# Exploring an antibody's hold on an Smr domain protein

The surface this antibody covers is mostly helical, with greasy side chains lying among charged ones and short loops at the edges. It belongs to an Smr domain-containing protein from Choreotrichia, and the binder is an Fv, the paired VH and VL domains. All structures here are computed, and the effect of each change is inferred from a modelled interface rather than measured.

Target: MEIHELQRKIEQNRSKTSEFVFNSRNTEKSVNVMIDLHGLTKVEALRVTRTRLQMTQDGLTAGSINPNAGDNKNHFFKIVAGAGNHSGVRGAVLKPAVEKMLIENNYEHYANMQHGVFLVRLRK

Starting binder: VH: DVQLQESGPSLVKPSQTLSLTCSVTGDSVAFGPWSWIRKFPGNRLEYMGYVFFRGITFYNPSLKSRISITRDTSKNQYYLDLNSVTTEDTATYYCANYYFDYWGQGTLVTVSA VL: DIVLTQSPATLSVTPGNSVSLSCRASQSIGKVLHWYQQKSHESPRLLIKYADTRESGIPSRFRGRGRGTRFRLSINSVETEDFGMYFCQQSAIPNQTFGGGTKLEIK

Predicted starting complex, target first:
Amino acid sequence: MEIHELQRKIEQNRSKTSEFVFNSRNTEKSVNVMIDLHGLTKVEALRVTRTRLQMTQDGLTAGSINPNAGDNKNHFFKIVAGAGNHSGVRGAVLKPAVEKMLIENNYEHYANMQHGVFLVRLRK
Amino acid sequence: DVQLQESGPSLVKPSQTLSLTCSVTGDSVAFGPWSWIRKFPGNRLEYMGYVFFRGITFYNPSLKSRISITRDTSKNQYYLDLNSVTTEDTATYYCANYYFDYWGQGTLVTVSA
Amino acid sequence: DIVLTQSPATLSVTPGNSVSLSCRASQSIGKVLHWYQQKSHESPRLLIKYADTRESGIPSRFRGRGRGTRFRLSINSVETEDFGMYFCQQSAIPNQTFGGGTKLEIK
């Protein structure tokens, strides 16, 4: 097998694996409360997260999504970027990229960098 | 700058499948959501549905048994298939992004015997 | 389903005068309502997003307001290029819907 053919097969397998990992970690039940970025590239992670946050905010604003805090006002959306804190190069790239995107779009958030988790506060 | 352009037949016979293509430049169809909308004679607009990241779809319940929205990320295109058409499906069909700040030019599809 | 009802169906106006178009939702949608203009043989053009935010390049004579179930689009000092169809649209839920439109025409 030529090197180019092997490289193509490796990329195909990575794409299929990425899709499977994402779909297994992100379900219909969780769509308005969290996103798990495992298996996504940086570009994918930023684009899909921003879209999910906006769709969730639209639902909160319209009243089609109920806030998940007990005060019927605040809604917390969890972003799992992965730890990536040793040989996990993807996680080391995702964490600062996600935080930059949240800051640039004025999302109030809390970060647990040890676990690679962000908690975004959305308001009704 | 994002541009969308519809292509496909302008005439389809009743009971056939209407198949349209939206070609996208300036952004990737891999992300979305990417939508189909139609405008009937008499200026009524109907949202048909979308395809989103990883092939996730939403379909208008009124069309759910007949509609399929798919994509080909290698061609940067997404597609509408509407099965079992009748003359009531005659409309101008638009592709658009989810929040409708970019629209295609529209393509008139007439369903007639 | 969220039904949007636009009124009036047709609005006749002399250029230079101001008008206001109504859109009512069958249930509260917060501010998740958008306004479009469509002229003959053109695609819809986004004017106002989220009830009151003008899209880039839209003249300041267009102004949106409203929240909940009642929304209005105002056009101050109508110009001849403003004649055409106006639609409201909600994206509060995945099954988006459009109003029936208001035709703005010369009096």

Numbering runs sequentially along each chain, not by an antibody convention. Binder residues are marked VH or VL, and each mutant is built on the best design so far.

## VH: Y to K at position 50, F to V at position 52

These changes leave the predicted hold far looser than the starting design's, with no reliable pose. In CDR-H2, VH F52 lies against target V48 and T51, while VH Y50 only grazes target M55. Shrinking one ring and swapping the other for a charge may both hurt. We keep the starting design.

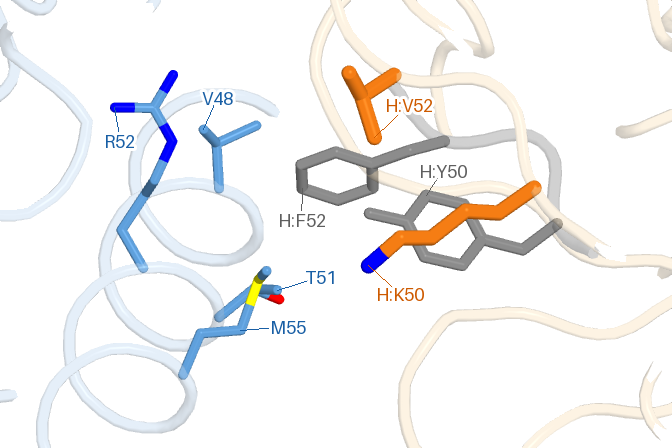
VH F to V at 52 and Y to K at 50 near target V48, T51, R52 and M55, with old side chains gray, new ones orange and the target blue. Only one of the repeated predictions is pictured each time, with dashes for its possible hydrogen bonds; some don't hold up in repeat predictions, and the text doesn't count them.

## VH: D to S at position 27, F to L at position 53

After these changes, the binder is predicted to hold on about as tightly as before. VH S27 gives up a salt bridge to target R47. The pose shifts, and VH L53 meets target T27 instead of F22, L40, E44 and V48. New contacts may compensate, including VH F31 against target F22. Neither change is kept.

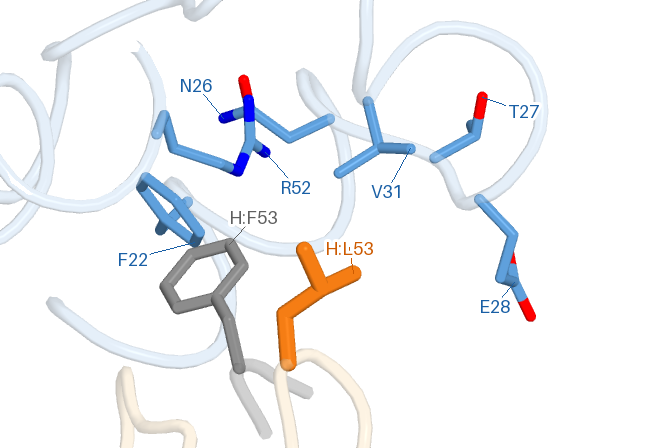
VH F to L at 53, old binder overlaid on the new pose, near target F22, T27 and V31.

## VH: F to A at position 53; VL: G to H at position 30, A to H at position 92

This mutant's predicted affinity seems much lower, and its placement is uncertain. Alanine removes the ring covering target F22, L40, E44 and V48. The histidines add bulk where VL G30 skims target T61 and A62 and the VL A92 backbone hydrogen-bonds to target S64. Lost packing or crowding could be responsible, and all three are dropped.

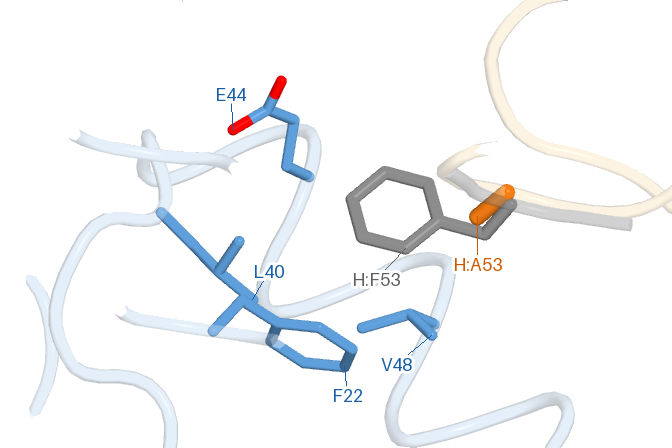
VH F to A at 53, overlaid on the earlier pose, near target F22, L40, E44 and V48.

## VH: R to S at position 54; VL: V to R at position 32

With this pair, the binder may well bind far less avidly, and no dependable pose emerges. Serine cannot reproduce VH R54's salt bridge to target E44. Meanwhile, a long, charged arginine replaces compact VL V32, which fits against target D58, T61 and A62. The starting design stands.

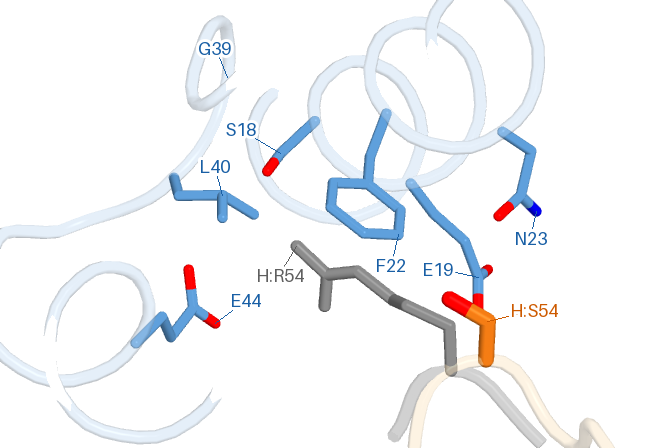
VH R to S at 54, overlaid on the earlier pose, near target S18, E19, F22 and E44.

## VL: V to P at position 32, A to I at position 92

Following these changes, the target is expected to be bound much worse, with no convincing pose. Proline may distort CDR-L1 beside target D58, and isoleucine may displace the CDR-L3 backbone that bonds to target S64. Both are discarded.

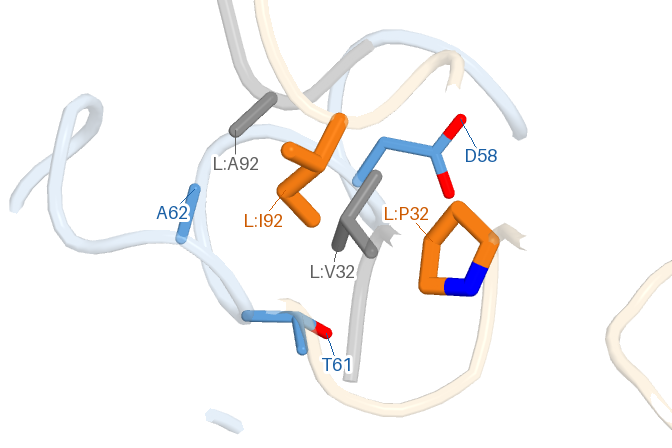
VL V to P at 32 and A to I at 92, near target D58, T61 and A62.

## VH: F to I at position 31; VL: K to N at position 31

This pair yields a binder predicted to grip more firmly. The contacts say little about why: VH I31 covers target V43, E44 and R47 as phenylalanine did, and VL N31, like the lysine, only brushes target T61. VH P33 does gain contact with target T51, perhaps from a closer fit of CDR-H1. Both changes carry forward.

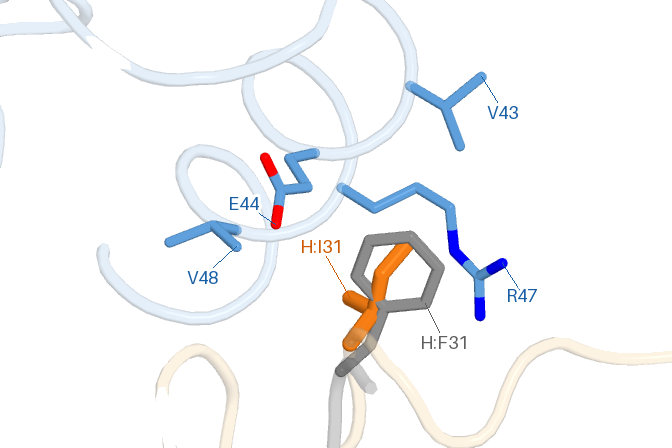
VH F to I at 31, near target V43, E44, R47 and V48.

## VH: D to A at position 27, G to D at position 32

These changes leave the modelled hold tighter than that of the best design so far. VH A27 trades the salt bridge with target R47 for simple packing. Where glycine had no side chain to offer, VH D32 rests on target V48 and T51 and hydrogen-bonds to the latter.

The pose also shifts, bringing VH I31 onto target F22 and L40, a hydrophobic patch that plausibly suits it. We keep both changes.

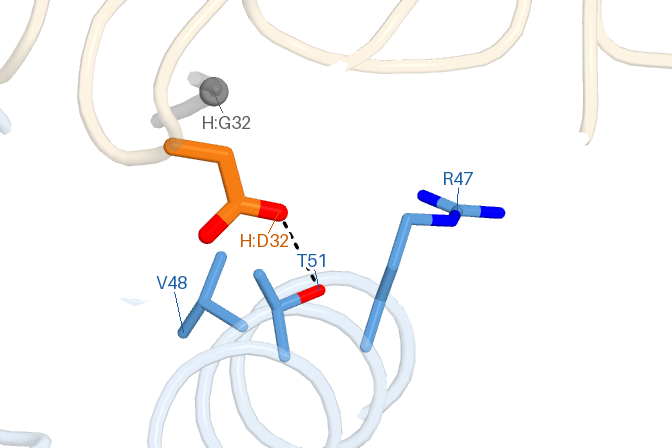
VH G to D at 32, old binder overlaid on the new pose, near target R47, V48 and T51.

## VH: F to D at position 52; VL: V to K at position 32

After these changes, the predicted hold is far looser and the pose unresolved. In the best design so far, VH F52 sits on target V31, and VL V32 on target D58 and T61. Both nonpolar side chains become charged, and shielding a charge from water is costly. Lysine might have paired with target D58, but no benefit shows here. The mutant is set aside.

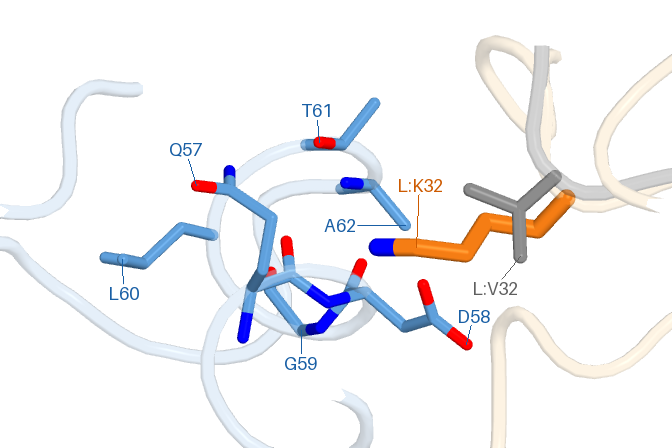
VL V to K at 32, overlaid on the earlier pose, near target D58, T61 and A62.

## VH: I to Y at position 31, R to D at position 54; VL: I to G at position 93

This mutant's computed affinity appears higher. VH Y31 keeps isoleucine's contacts with target F22, L40 and V48, extends to target E19 and E44, and hydrogen-bonds to the E19 backbone. A ring with a polar tip seems well matched to a greasy patch with a polar rim.

VH D54 still touches target N23 but loses arginine's bonds to the N23 and N26 backbone, and VH D32 loses its bond to target T51. VL position 93 stays marginal beside target S64. Tyrosine is a tempting explanation, but the three changes are untested separately. Together they make the new best design so far.

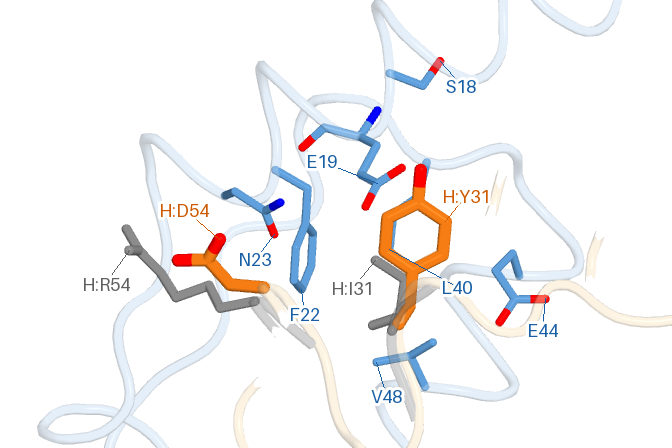
VH I to Y at 31 and R to D at 54, near target E19, F22, N23 and L40.

## VH: P to G at position 33, Y to A at position 99

With this pair, the model suggests much less avid binding. VH Y99, in CDR-H3, lies across target T51, Q54 and M55, hydrogen-bonding to D58 and the backbone of Q54 and M55. Alanine merely brushes target Q54. VH G33 gives up proline's contact with target M55 and may loosen its loop. The pose shifts, VH Y50 and F52 reach target M55 without rescuing it, and neither change stays.

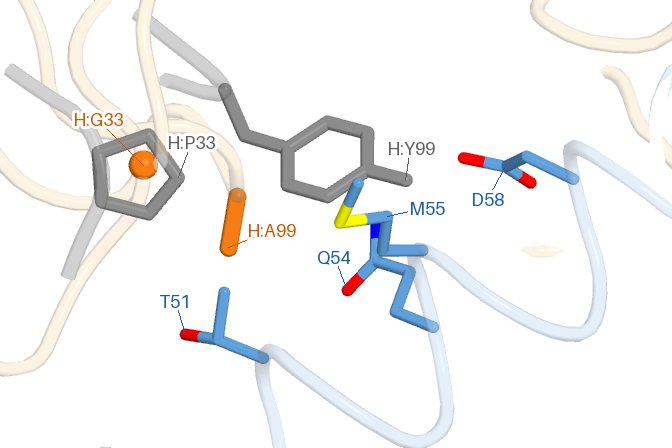
VH Y to A at 99 and P to G at 33, near target T51, Q54, M55 and D58.

## VH: P to F at position 33, D to E at position 54

Following these changes, the target is predicted to be bound worse, even though both residues gain contacts. VH F33 adds target T51 and R52 to M55, and VH E54 hydrogen-bonds to target N23. However, VH Y31 and D32 both lose target V48, so the larger ring may be pushing its neighbors out of place. We pass on both.

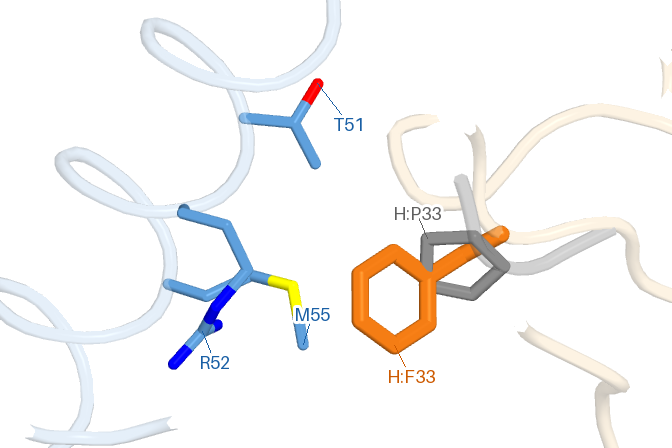
VH P to F at 33, near target T51, R52 and M55.

## VH: A to V at position 27, Y to I at position 99

This pair yields a far weaker predicted grip. VH V27 leans on target R47, and VH D32 gains a salt bridge to it. But VH I99, lacking tyrosine's reach and hydroxyl, makes no lasting target contact. That loss probably outweighs the gains, and the pair is dropped.

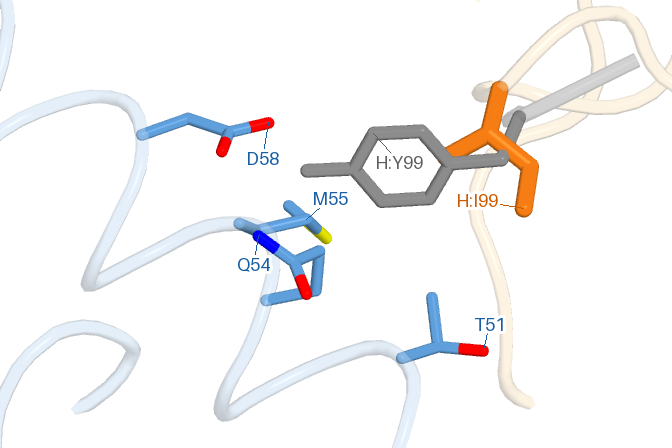
VH Y to I at 99, near target T51, Q54, M55 and D58.

## VH: G to N at position 26; VL: V to I at position 32, S to L at position 91

These changes leave the computed hold much looser. VL I32 keeps valine's contacts with target D58 and T61, but VL L91 cannot make serine's hydrogen bond to D58. VH N26 loses glycine's faint contact with target R47, and VH Y31 loses its bond to the target E19 backbone. The missing hydrogen bonds are plausible causes. None of the three is kept.

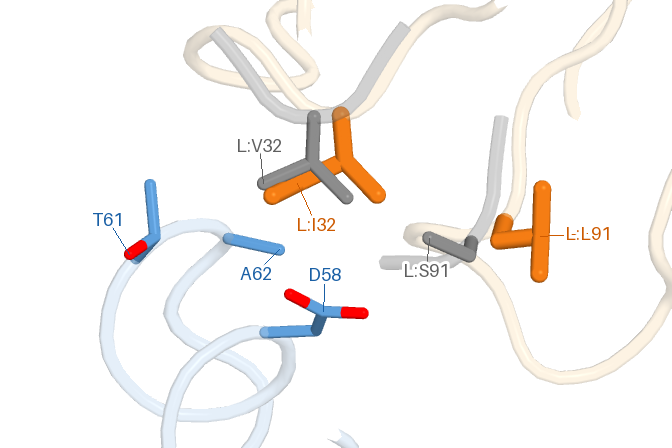
VL V to I at 32 and S to L at 91, near target D58, T61 and A62.

## VH: F to Y at position 52, Y to F at position 98

After these swaps, the modelled hold is about as tight as that of the best design so far. VH Y52 exchanges packing on target V31 and R52 for a hydrogen bond to R52. VH F98 meets target M55 as tyrosine did, suggesting the hydroxyl there is dispensable. Neither swap carries forward.

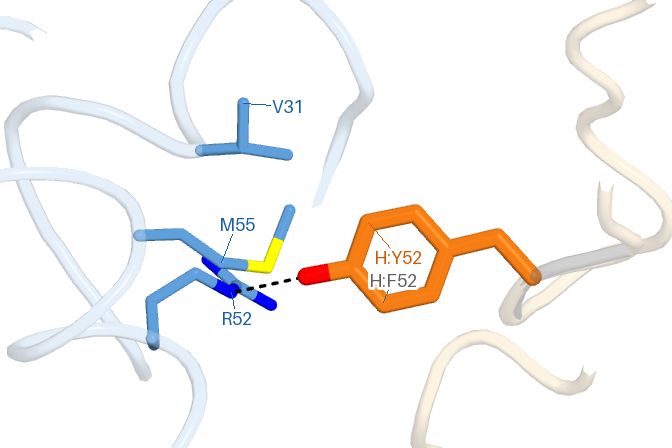
VH F to Y at 52, near target V31, R52 and M55.

## VH: A to D at position 27, Y to F at position 31; VL: S to T at position 91

This mutant's predicted affinity looks far lower, with no trustworthy pose. Phenylalanine lacks the hydroxyl available for bonding to the target E19 backbone, aspartate returns near target E44 and R47, and threonine adds a methyl beside target D58. Both VH residues were present at the start, so their effects may depend on the surrounding design. All three are dropped.

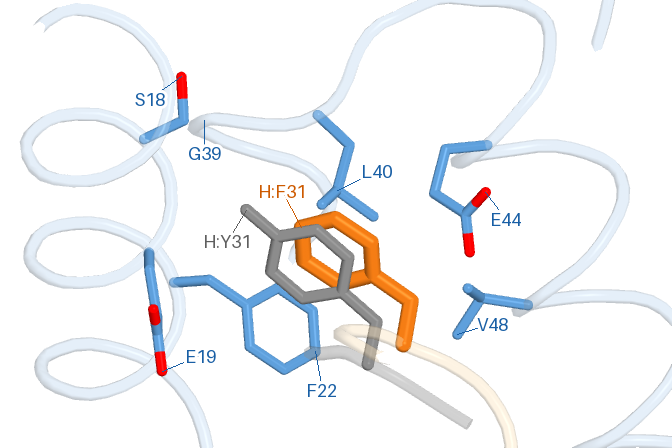
VH Y to F at 31, overlaid on the earlier pose, near target E19, F22, L40 and E44.

## VH: Y to P at position 98, Y to H at position 99; VL: Y to V at position 50

With these changes, the binder may well bind far less avidly, and the model cannot place it reliably. VH Y98 and Y99 both cover target M55, while VH Y99 and VL Y50 both hydrogen-bond to target D58. The shorter replacements probably cannot span this surface, and proline may bend CDR-H3. The best design so far is unchanged.

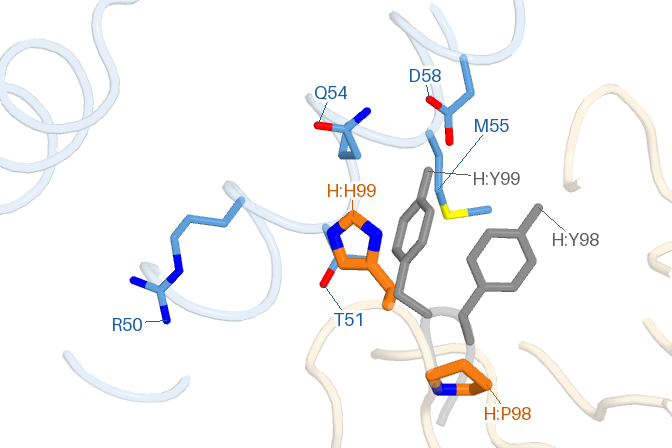
VH Y to H at 99 and Y to P at 98, near target Q54, M55 and D58.

## What this target wants

The best design overall carries VH A27, Y31, D32 and D54 with VL N31 and G93. It has a confidently modelled interface and is predicted to bind far better than the start.

Final binder: VH: DVQLQESGPSLVKPSQTLSLTCSVTGASVAYDPWSWIRKFPGNRLEYMGYVFFDGITFYNPSLKSRISITRDTSKNQYYLDLNSVTTEDTATYYCANYYFDYWGQGTLVTVSA VL: DIVLTQSPATLSVTPGNSVSLSCRASQSIGNVLHWYQQKSHESPRLLIKYADTRESGIPSRFRGRGRGTRFRLSINSVETEDFGMYFCQQSAGPNQTFGGGTKLEIK

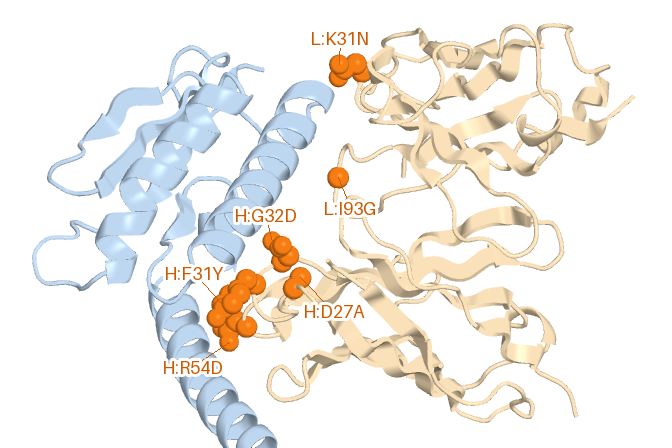
The final complex, with the target pale blue, the binder pale orange and changed side chains as orange spheres.

The predictions favor aromatic cover over two areas. Around target F22, L40 and V48, that means tyrosine at VH 31, with VH F53 also meeting F22 and VH F52 or Y52 nearby at target R52. Around target M55, it means tyrosine at VH 99, either tyrosine or phenylalanine at VH 98, and proline at VH 33.

They also favor neutral hydrogen-bond donors around target D58, supplied by VH Y99, VL Y50 and VL S91. Compact VL V32 and A92 complete that edge, while framework residues VH R71 and T73 engage target E19 on the other side.

Changes mostly come in groups, so single-position lessons remain inferences. Still, the predictions argue against charges at VL 32, bulk at VL 92, and losing the ring at VH 52 or the tyrosine at VH 99. Salt bridges alone are a poor guide: the best design gives up those at VH 27 and 54, and even tolerates VH D32 near the like-charged target E44.